# Reshaping a nanobody interface against a HicB family antitoxin

The target is a type II toxin-antitoxin system HicB family antitoxin from Eubacteriales.

Target sequence: MTQQYCARLIPENDGRWTVEVPALPGCVTWGNTREEALERIKEAVELYLEVLKEEGKPIPADKSIFTKIEVAI

Starting nanobody, numbered sequentially along the chain: QVQLQESGGGLVQPGGSLRLSCAASGTIYRAGAMGWYRQAPGKERELVASILAGKLKNYAESVEGRFTISRDNVKNTLYLQMNSLKPEDTAMYYCRDFLHDSWGQGTQVTVSS

Predicted starting complex, target first:
């Protein structure tokens, strides 16, 4: 069984990529490339959820969808 | 809310070792990420090492193989073991908890002969 989580990628000024999963507070890692960051955040989520299971905590679902909107500023 | 306090900095000769500690007041979220940053004079603060869920470790290339990050959940403390220190490691070192976006006050590490 698999679950999907939205990942937020943030390019850094030094060329590294920060990545986080907003549905899992504090689940943050980074990589030297976009692809490495995505690989690392998958491993990060698996470990994060393992800790939640060990503590008897519920596994959060992520039903969110991210989309971009245009606004006048 | 978590408060973080760093310790273990000091003056050391090149090739030496130091162990930094970051004591947390309040509950550290075991699943979350914490990290160490450093800032040398005239430079931007840079991420040096991070650890997620107490297991997934990540290091800046400049320190990989010399520094080790670890976390003791019982003592509520984050560590940075720094071996084979070089003058370019001289900086103020800061602890960060990513969940609360909390920072410590910093501890100075100076590496000079």
């Amino acid at each position: 069984m698999t679950q999907q989580y939205c990942a937020r990628l943030i390019p850094e000024n030094d060329g590294r990529w920060t990545v986080e999963v907003p549905a899992l507070p504090g689940c943050v890692t980074w990589g030297n490339t976009r692809e490495e960051a995505l690989e690392r955040i998958k491993e990060a989520v698996e470990l994060y959820l393992e800790v939640l299971k060990e503590e008897g905590k519920p596994i959060p679902a992520d039903k969110s969808i991210f989309t971009k909107i245009e606004v006048a500023i | 809310q978590v408060q973080l306090q760093e310790s273990g900095g000091g003056l050391v000769q090149p090739g030496g070792s130091l162990r930094l500690s970051c004591a947390a007041s309040g509950t550290i979220y075991r699943a979350g990420a914490m990290g160490w940053y450093r800032q040398a004079p005239g430079k931007e603060r840079e991420l040096v090492a991070s650890i997620l869920a107490g297991k997934l470790k990540n290091y800046a290339e400049s320190v990989e193989g010399r520094f080790t990050i670890s976390r003791d959940n019982v003592k509520n403390t984050l560590y940075l073991q720094m071996n084979s220190l070089k003058p370019e490691d001289t900086a103020m070192y800061y602890c960060r908890d990513f969940l609360h976006d909390s920072w410590g006050q910093g501890t100075q590490v100076t590496v000079s002969s």

All structures and binding outcomes here are computational predictions, not measurements.

## Trial 1: S50A and N58P

In the binder's CDR2, S50 hydrogen-bonds to target W30, while N58 rests against W30 and hydrogen-bonds to its backbone and to target R40. Relative to the starting design, the S50A/N58P variant is predicted to bind far worse.

No reliable complex emerges. Both changes remove hydrogen-bonding groups, and proline may also distort the backbone, but their effects cannot be separated.

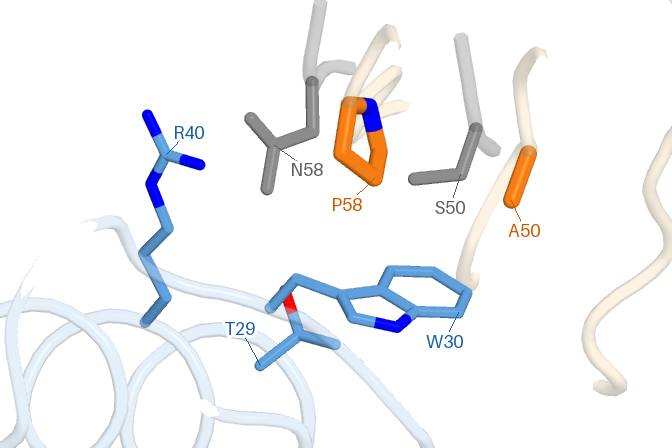
Binder changes N58P and S50A near target T29, W30 and R40, with old side chains gray, new ones orange and target residues blue. Each close-up shows one of several predicted models, with close polar atoms joined by dashes; the discussion ignores those that don't recur across predictions.

## Trial 2: L56R and Y59E

Binder L56 lies against E43 and A44 on a target helix, and Y59 only grazes target W30. Under L56R and Y59E, predicted binding is severely impaired.

The nanobody cannot be placed with confidence. Arginine may be too long and polar for the surface around target A44, though the new glutamate could also be responsible.

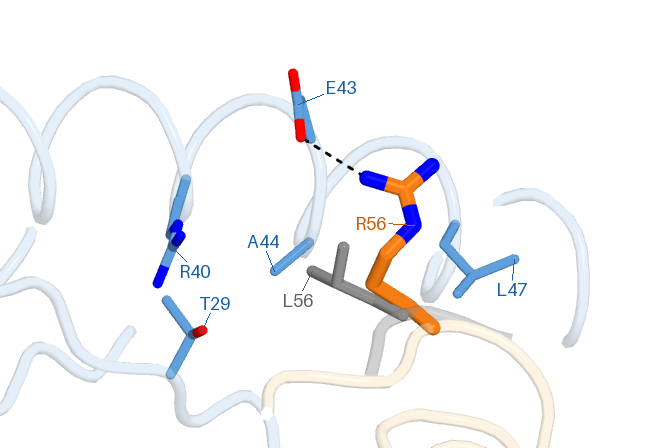
Binder L56R beside target R40, E43, A44 and L47.

## Trial 3: S50P and F98P

Prolines replace binder S50, which hydrogen-bonds to target W30, and CDR3 residue F98, which covers target V28. The prediction is binding much weaker than that of the current lead, still the starting design.

There is no dependable structure to inspect. Proline lacks a backbone NH and restricts the chain, so the damage may extend to the binder's own fold.

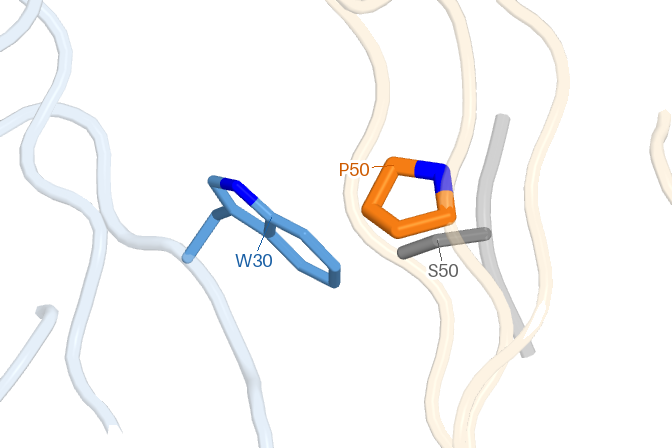
Binder S50P next to target W30.

## Trial 4: Y29N, A33V and L56I

In CDR1, binder Y29 touches and hydrogen-bonds to target Y48, and A33 meets V28 while pairing backbone to backbone with G26. Binder L56 sits on target E43 and A44. By the model's reckoning, this variant is a weaker binder than the current lead.

N29 finds no steady partner, V33 keeps alanine's contacts, and I56 adds target L47. Elsewhere, binder R30 settles against target E55, but binder L52 leaves target C27. The beta-branched side chains may disturb neighbouring packing.

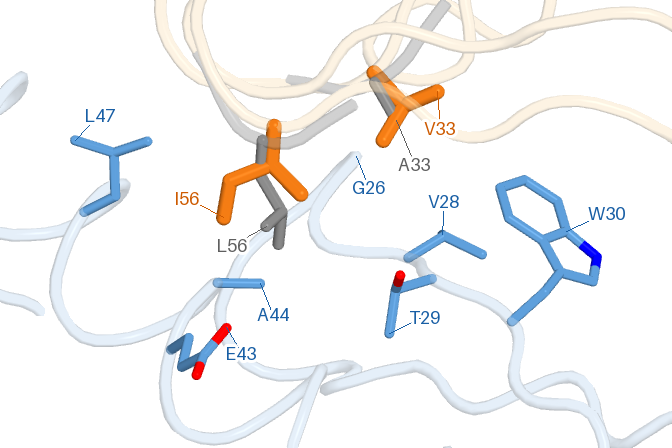
Binder L56I and A33V with target G26, V28, E43, A44 and L47.

## Trial 5: A31F and L56A

Binder A31 nestles against target Y48 and V51, and L56 against E43 and A44. The A31F/L56A variant is predicted to bind less strongly than the current lead.

F31 reaches further, to target L52 and K57, while A56 merely brushes target L47. Binder Y29 loses its packing against target Y48, as does A33 against V28. The larger ring may displace CDR1 while alanine leaves the helix poorly covered.

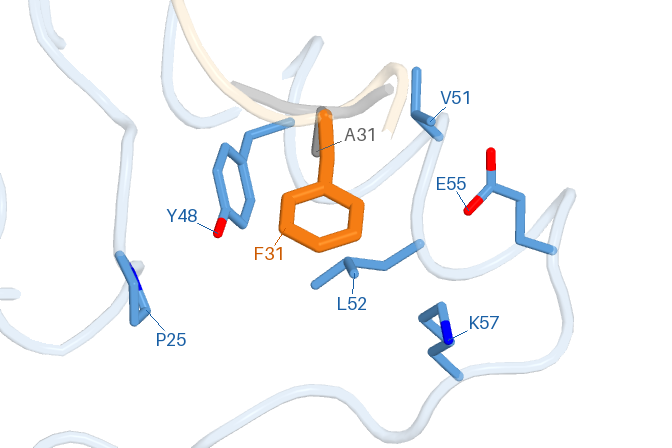
Binder A31F among target Y48, V51, L52 and K57.

## Trial 6: A31D and N58K

Charges replace binder A31, which touches target Y48 and V51, and N58, which engages target W30 and R40. This variant is expected to show far weaker binding than the current lead.

No convincing binding mode appears. Plausibly, aspartate is costly to bury against a nonpolar patch, and lysine is repelled by target R40.

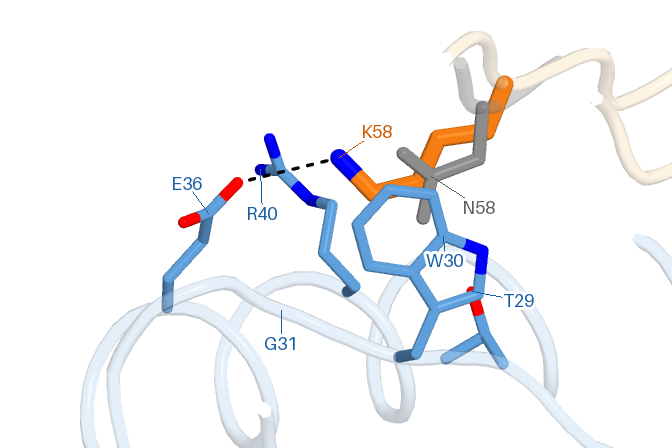
Binder N58K near target W30, E36 and R40.

## Trial 7: Y29S, L52D and Y59G

Binder L52 fits against target C27, V28 and A44, while Y29 engages target Y48 and Y59 skims W30. Relative to the current lead, the triple variant is predicted to bind far worse.

Its placement on the target is uncertain. Putting a carboxylate on leucine's hydrophobic seat is the chief suspect, although the other changes may contribute.

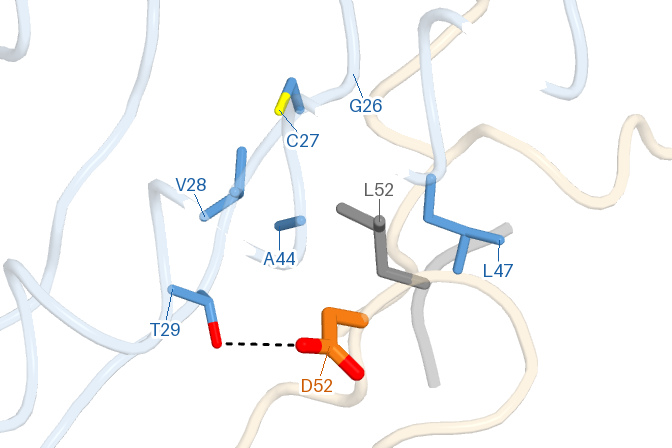
Binder L52D with target C27, V28 and A44.

## Trial 8: R30D and A53I

Binder R30 leans on target V51 and forms salt bridges with E54 and E55, and binder A53 touches target L47. With R30D and A53I, computed binding is greatly impaired.

The modelled complex is too uncertain to read. Aspartate would face the target's glutamates, and isoleucine may crowd the helix. The starting design remains the current lead.

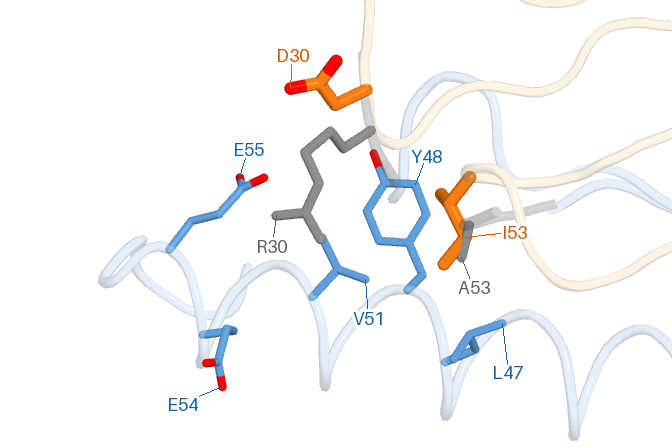
Binder A53I and R30D opposite target L47, V51, E54 and E55.

## Trial 9: Y29S and N58D

These changes remove the binder tyrosine that engages target Y48 and the asparagine that hydrogen-bonds to target R40 and the W30 backbone. The prediction is improved binding relative to the current lead.

D58 stays against target W30 and forms a salt bridge with R16. S29 has no stable contact, and binder A33 slips off target V28. Charge complementarity at 58 is the likeliest gain, though it is not tested alone, and the tyrosine appears dispensable. Both changes carry forward.

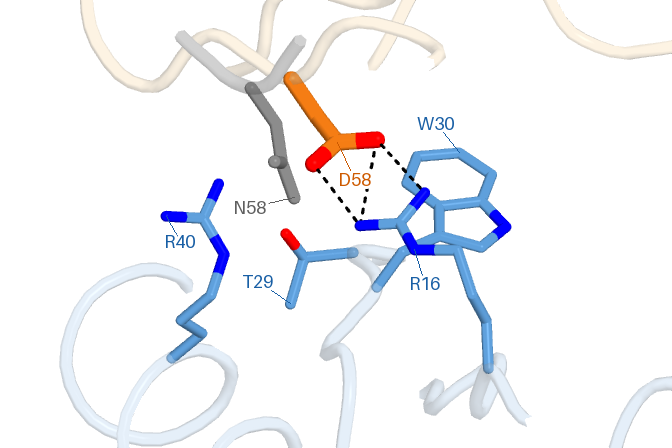
Binder N58D beside target R16, W30 and R40.

## Trial 10: D58Q, F98W and L99V

In the current lead, binder D58 pairs with target R16 and touches W30, F98 covers target V28 and W30, and L99 meets P25. By the model's reckoning, this variant is a stronger binder.

Q58 gives up the salt bridge but hydrogen-bonds to the target W30 backbone and lies against W30 and R40. W98 contacts target V28, and V99 keeps P25. Binder L47 gains a backbone hydrogen bond to target R16, binder S50 trades packing for a hydrogen bond to W30, and binder L52 gains V28. Binder K57 loses its backbone bond to target R40.

With so much rearranged, no single change earns the credit. All three carry forward.

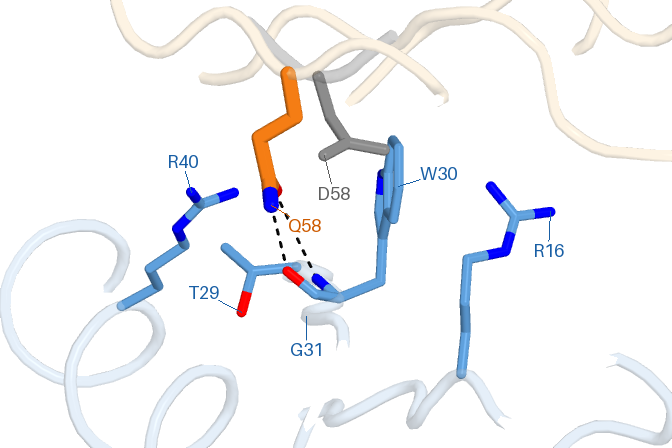
Binder D58Q with target R16, T29, W30 and R40.

## Trial 11: K55I and L56V

Binder K55 lightly touches target L47 and E50, and L56 rests on A44. The K55I/L56V variant is predicted to bind much less strongly than the current lead.

Both new side chains settle on target L47, and position 56 leaves A44. Binder L52 loses target C27 and V28, and the backbone bond to target R16 disappears. New contacts from binder R30 to target E55 and binder Q58 to target T29 apparently cannot offset a poorly seated CDR2.

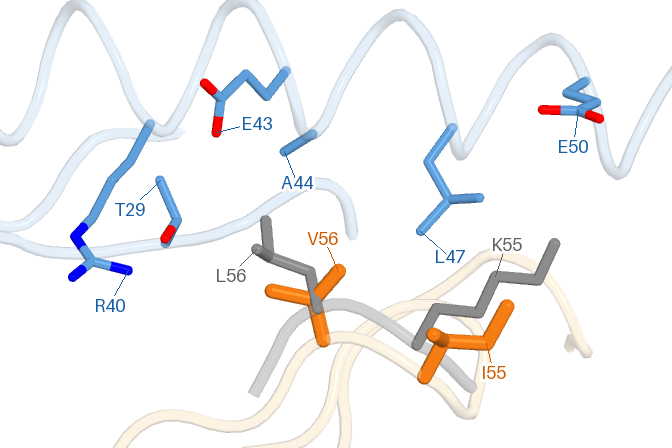
Binder L56V and K55I along target A44, L47 and E50.

## Trial 12: Q58D and V99A

Binder Q58 lies against target W30 and R40, hydrogen-bonding to the W30 backbone, and V99 touches target P25. This variant is expected to show stronger binding than the current lead.

D58 now forms salt bridges with target R16 and R40 while staying on W30, and A99 only skims P25 and G26. Binder K57 regains its backbone bond to target R40, and W98 adds G26. The contacts that binder L47, S50 and L52 gained in trial 10 go, with S50 returning to simple packing.

An acid between the arginines plausibly explains the gain, which suggests that trial 10 improved despite losing aspartate. This variant becomes the current lead.

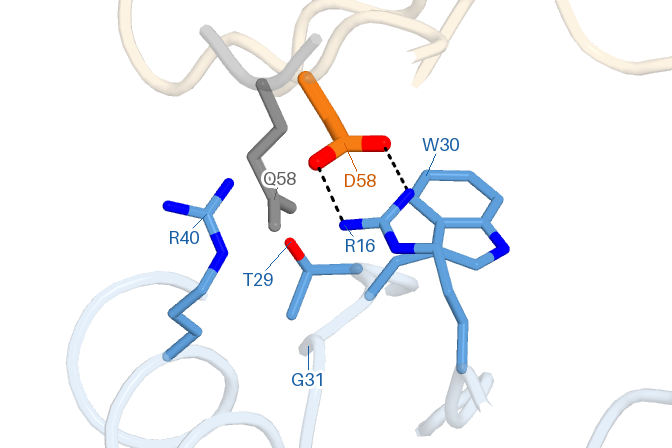
Binder Q58D near target R16, W30 and R40.

## Trial 13: L56D and A99H

Binder L56 covers target A44, while A99 hardly reaches P25 and G26. Under L56D and A99H, predicted binding is sharply impaired.

D56 pairs with target R40 and touches target L47, and H99 meets P25 and hydrogen-bonds to its backbone. However, binder L52, K55 and K57 lose their holds on target C27, L47 and R40, respectively. The new polar contacts, including one from binder R30 to target E54, seem a poor exchange for CDR2's fit.

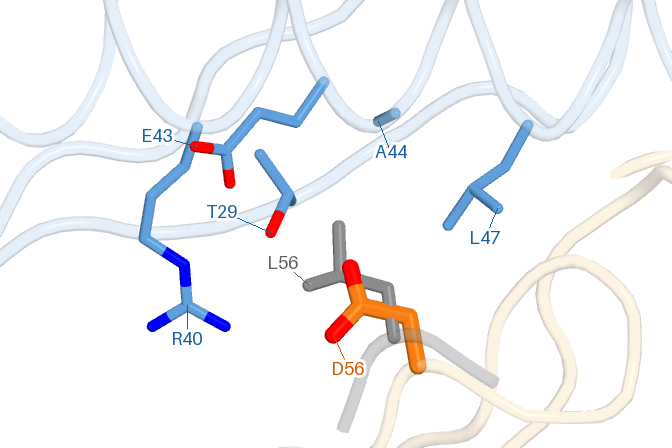
Binder L56D beside target R40, A44 and L47.

## Trial 14: D58G and W98F

Binder D58 bridges target R16 and R40 and touches W30, and W98 spans target G26, V28 and W30. The prediction is weakened binding relative to the current lead.

G58 makes only glancing contact with target R40, and F98 keeps V28 and W30 but misses G26. The lost salt bridges and the smaller ring could each contribute.

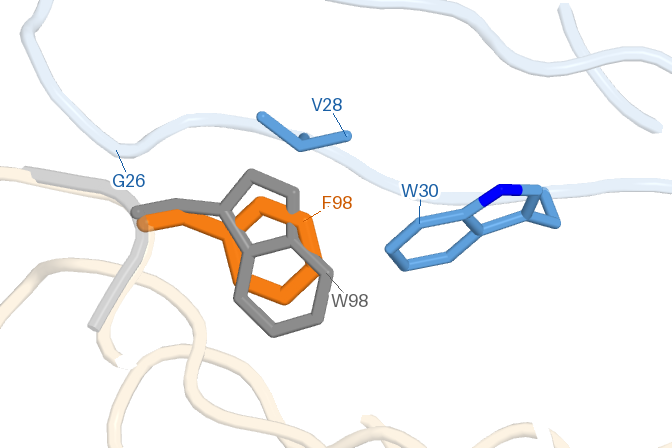
Binder W98F over target G26, V28 and W30.

## Trial 15: L52V and L56V

Both binder leucines touch target A44, and L52 also reaches C27. By the model's reckoning, the double valine variant is a far weaker binder than the current lead.

V52 keeps only target A44, V56 contacts E43 and A44, and binder W98 loses G26. Valine is hydrophobic too, so the loss probably reflects its shorter reach and different branching.

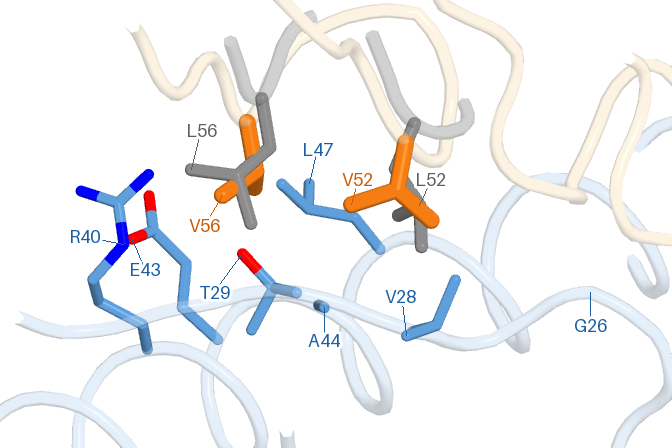
Binder L56V and L52V with target G26, V28, E43 and A44.

## Trial 16: A31K and L56H

Binder A31 sits against target Y48 and V51, and L56 against A44. The A31K/L56H variant is predicted to bind much less strongly than the current lead.

K31 keeps alanine's partners, adds target L52 and pairs with E55, but comes close to the like charge of target K57. H56 moves to target R40. Binder R30 gains target V51 and E54, while binder L52 loses C27 and W98 loses G26. Repulsion and disturbed packing may outweigh the additions.

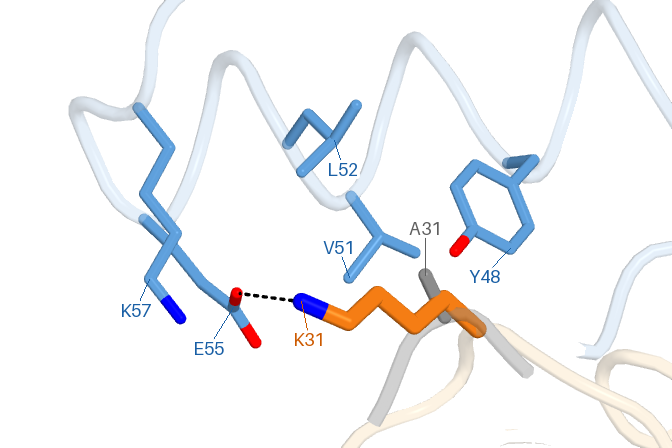
Binder A31K among target Y48, V51, E55 and K57.

## Y29S, N58D, F98W and L99A together

The overall best is the design from trial 12. It has a confidently modelled interface and is predicted to bind far better than the start.

Final sequence: QVQLQESGGGLVQPGGSLRLSCAASGTISRAGAMGWYRQAPGKERELVASILAGKLKDYAESVEGRFTISRDNVKNTLYLQMNSLKPEDTAMYYCRDWAHDSWGQGTQVTVSS

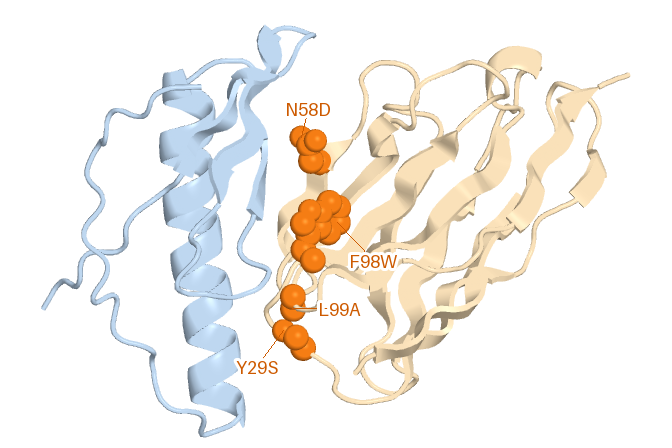
The whole final complex, with the target pale blue, the binder pale orange and the side chains of Y29S, N58D, F98W and L99A as orange spheres.

Every trial combines changes, so preferences at single positions are inferences. The predictions favor aspartate at binder position 58, where it meets target R16, R40 and W30, and a large aromatic at 98, with tryptophan spanning target G26, V28 and W30. They favor keeping binder leucines 52 and 56 over target A44, with 52 also reaching C27. Every variant that replaces either leucine fares worse, even with another hydrophobic residue.

They also favor small side chains at binder 31 and 53 against the target helix, serine at 50 beside target W30, and an intact backbone pairing between binder A33 and target G26. Binder positions 29 and 99 can be small and make little contact.

The changes to avoid appear to be prolines at binder 50, 58 or 98, charges at 31, 52 or 56, an acid at 30 facing the target's glutamates, and a base at 58 facing its arginines. In these predictions, extra contacts at the rim do not make up for unseating CDR2.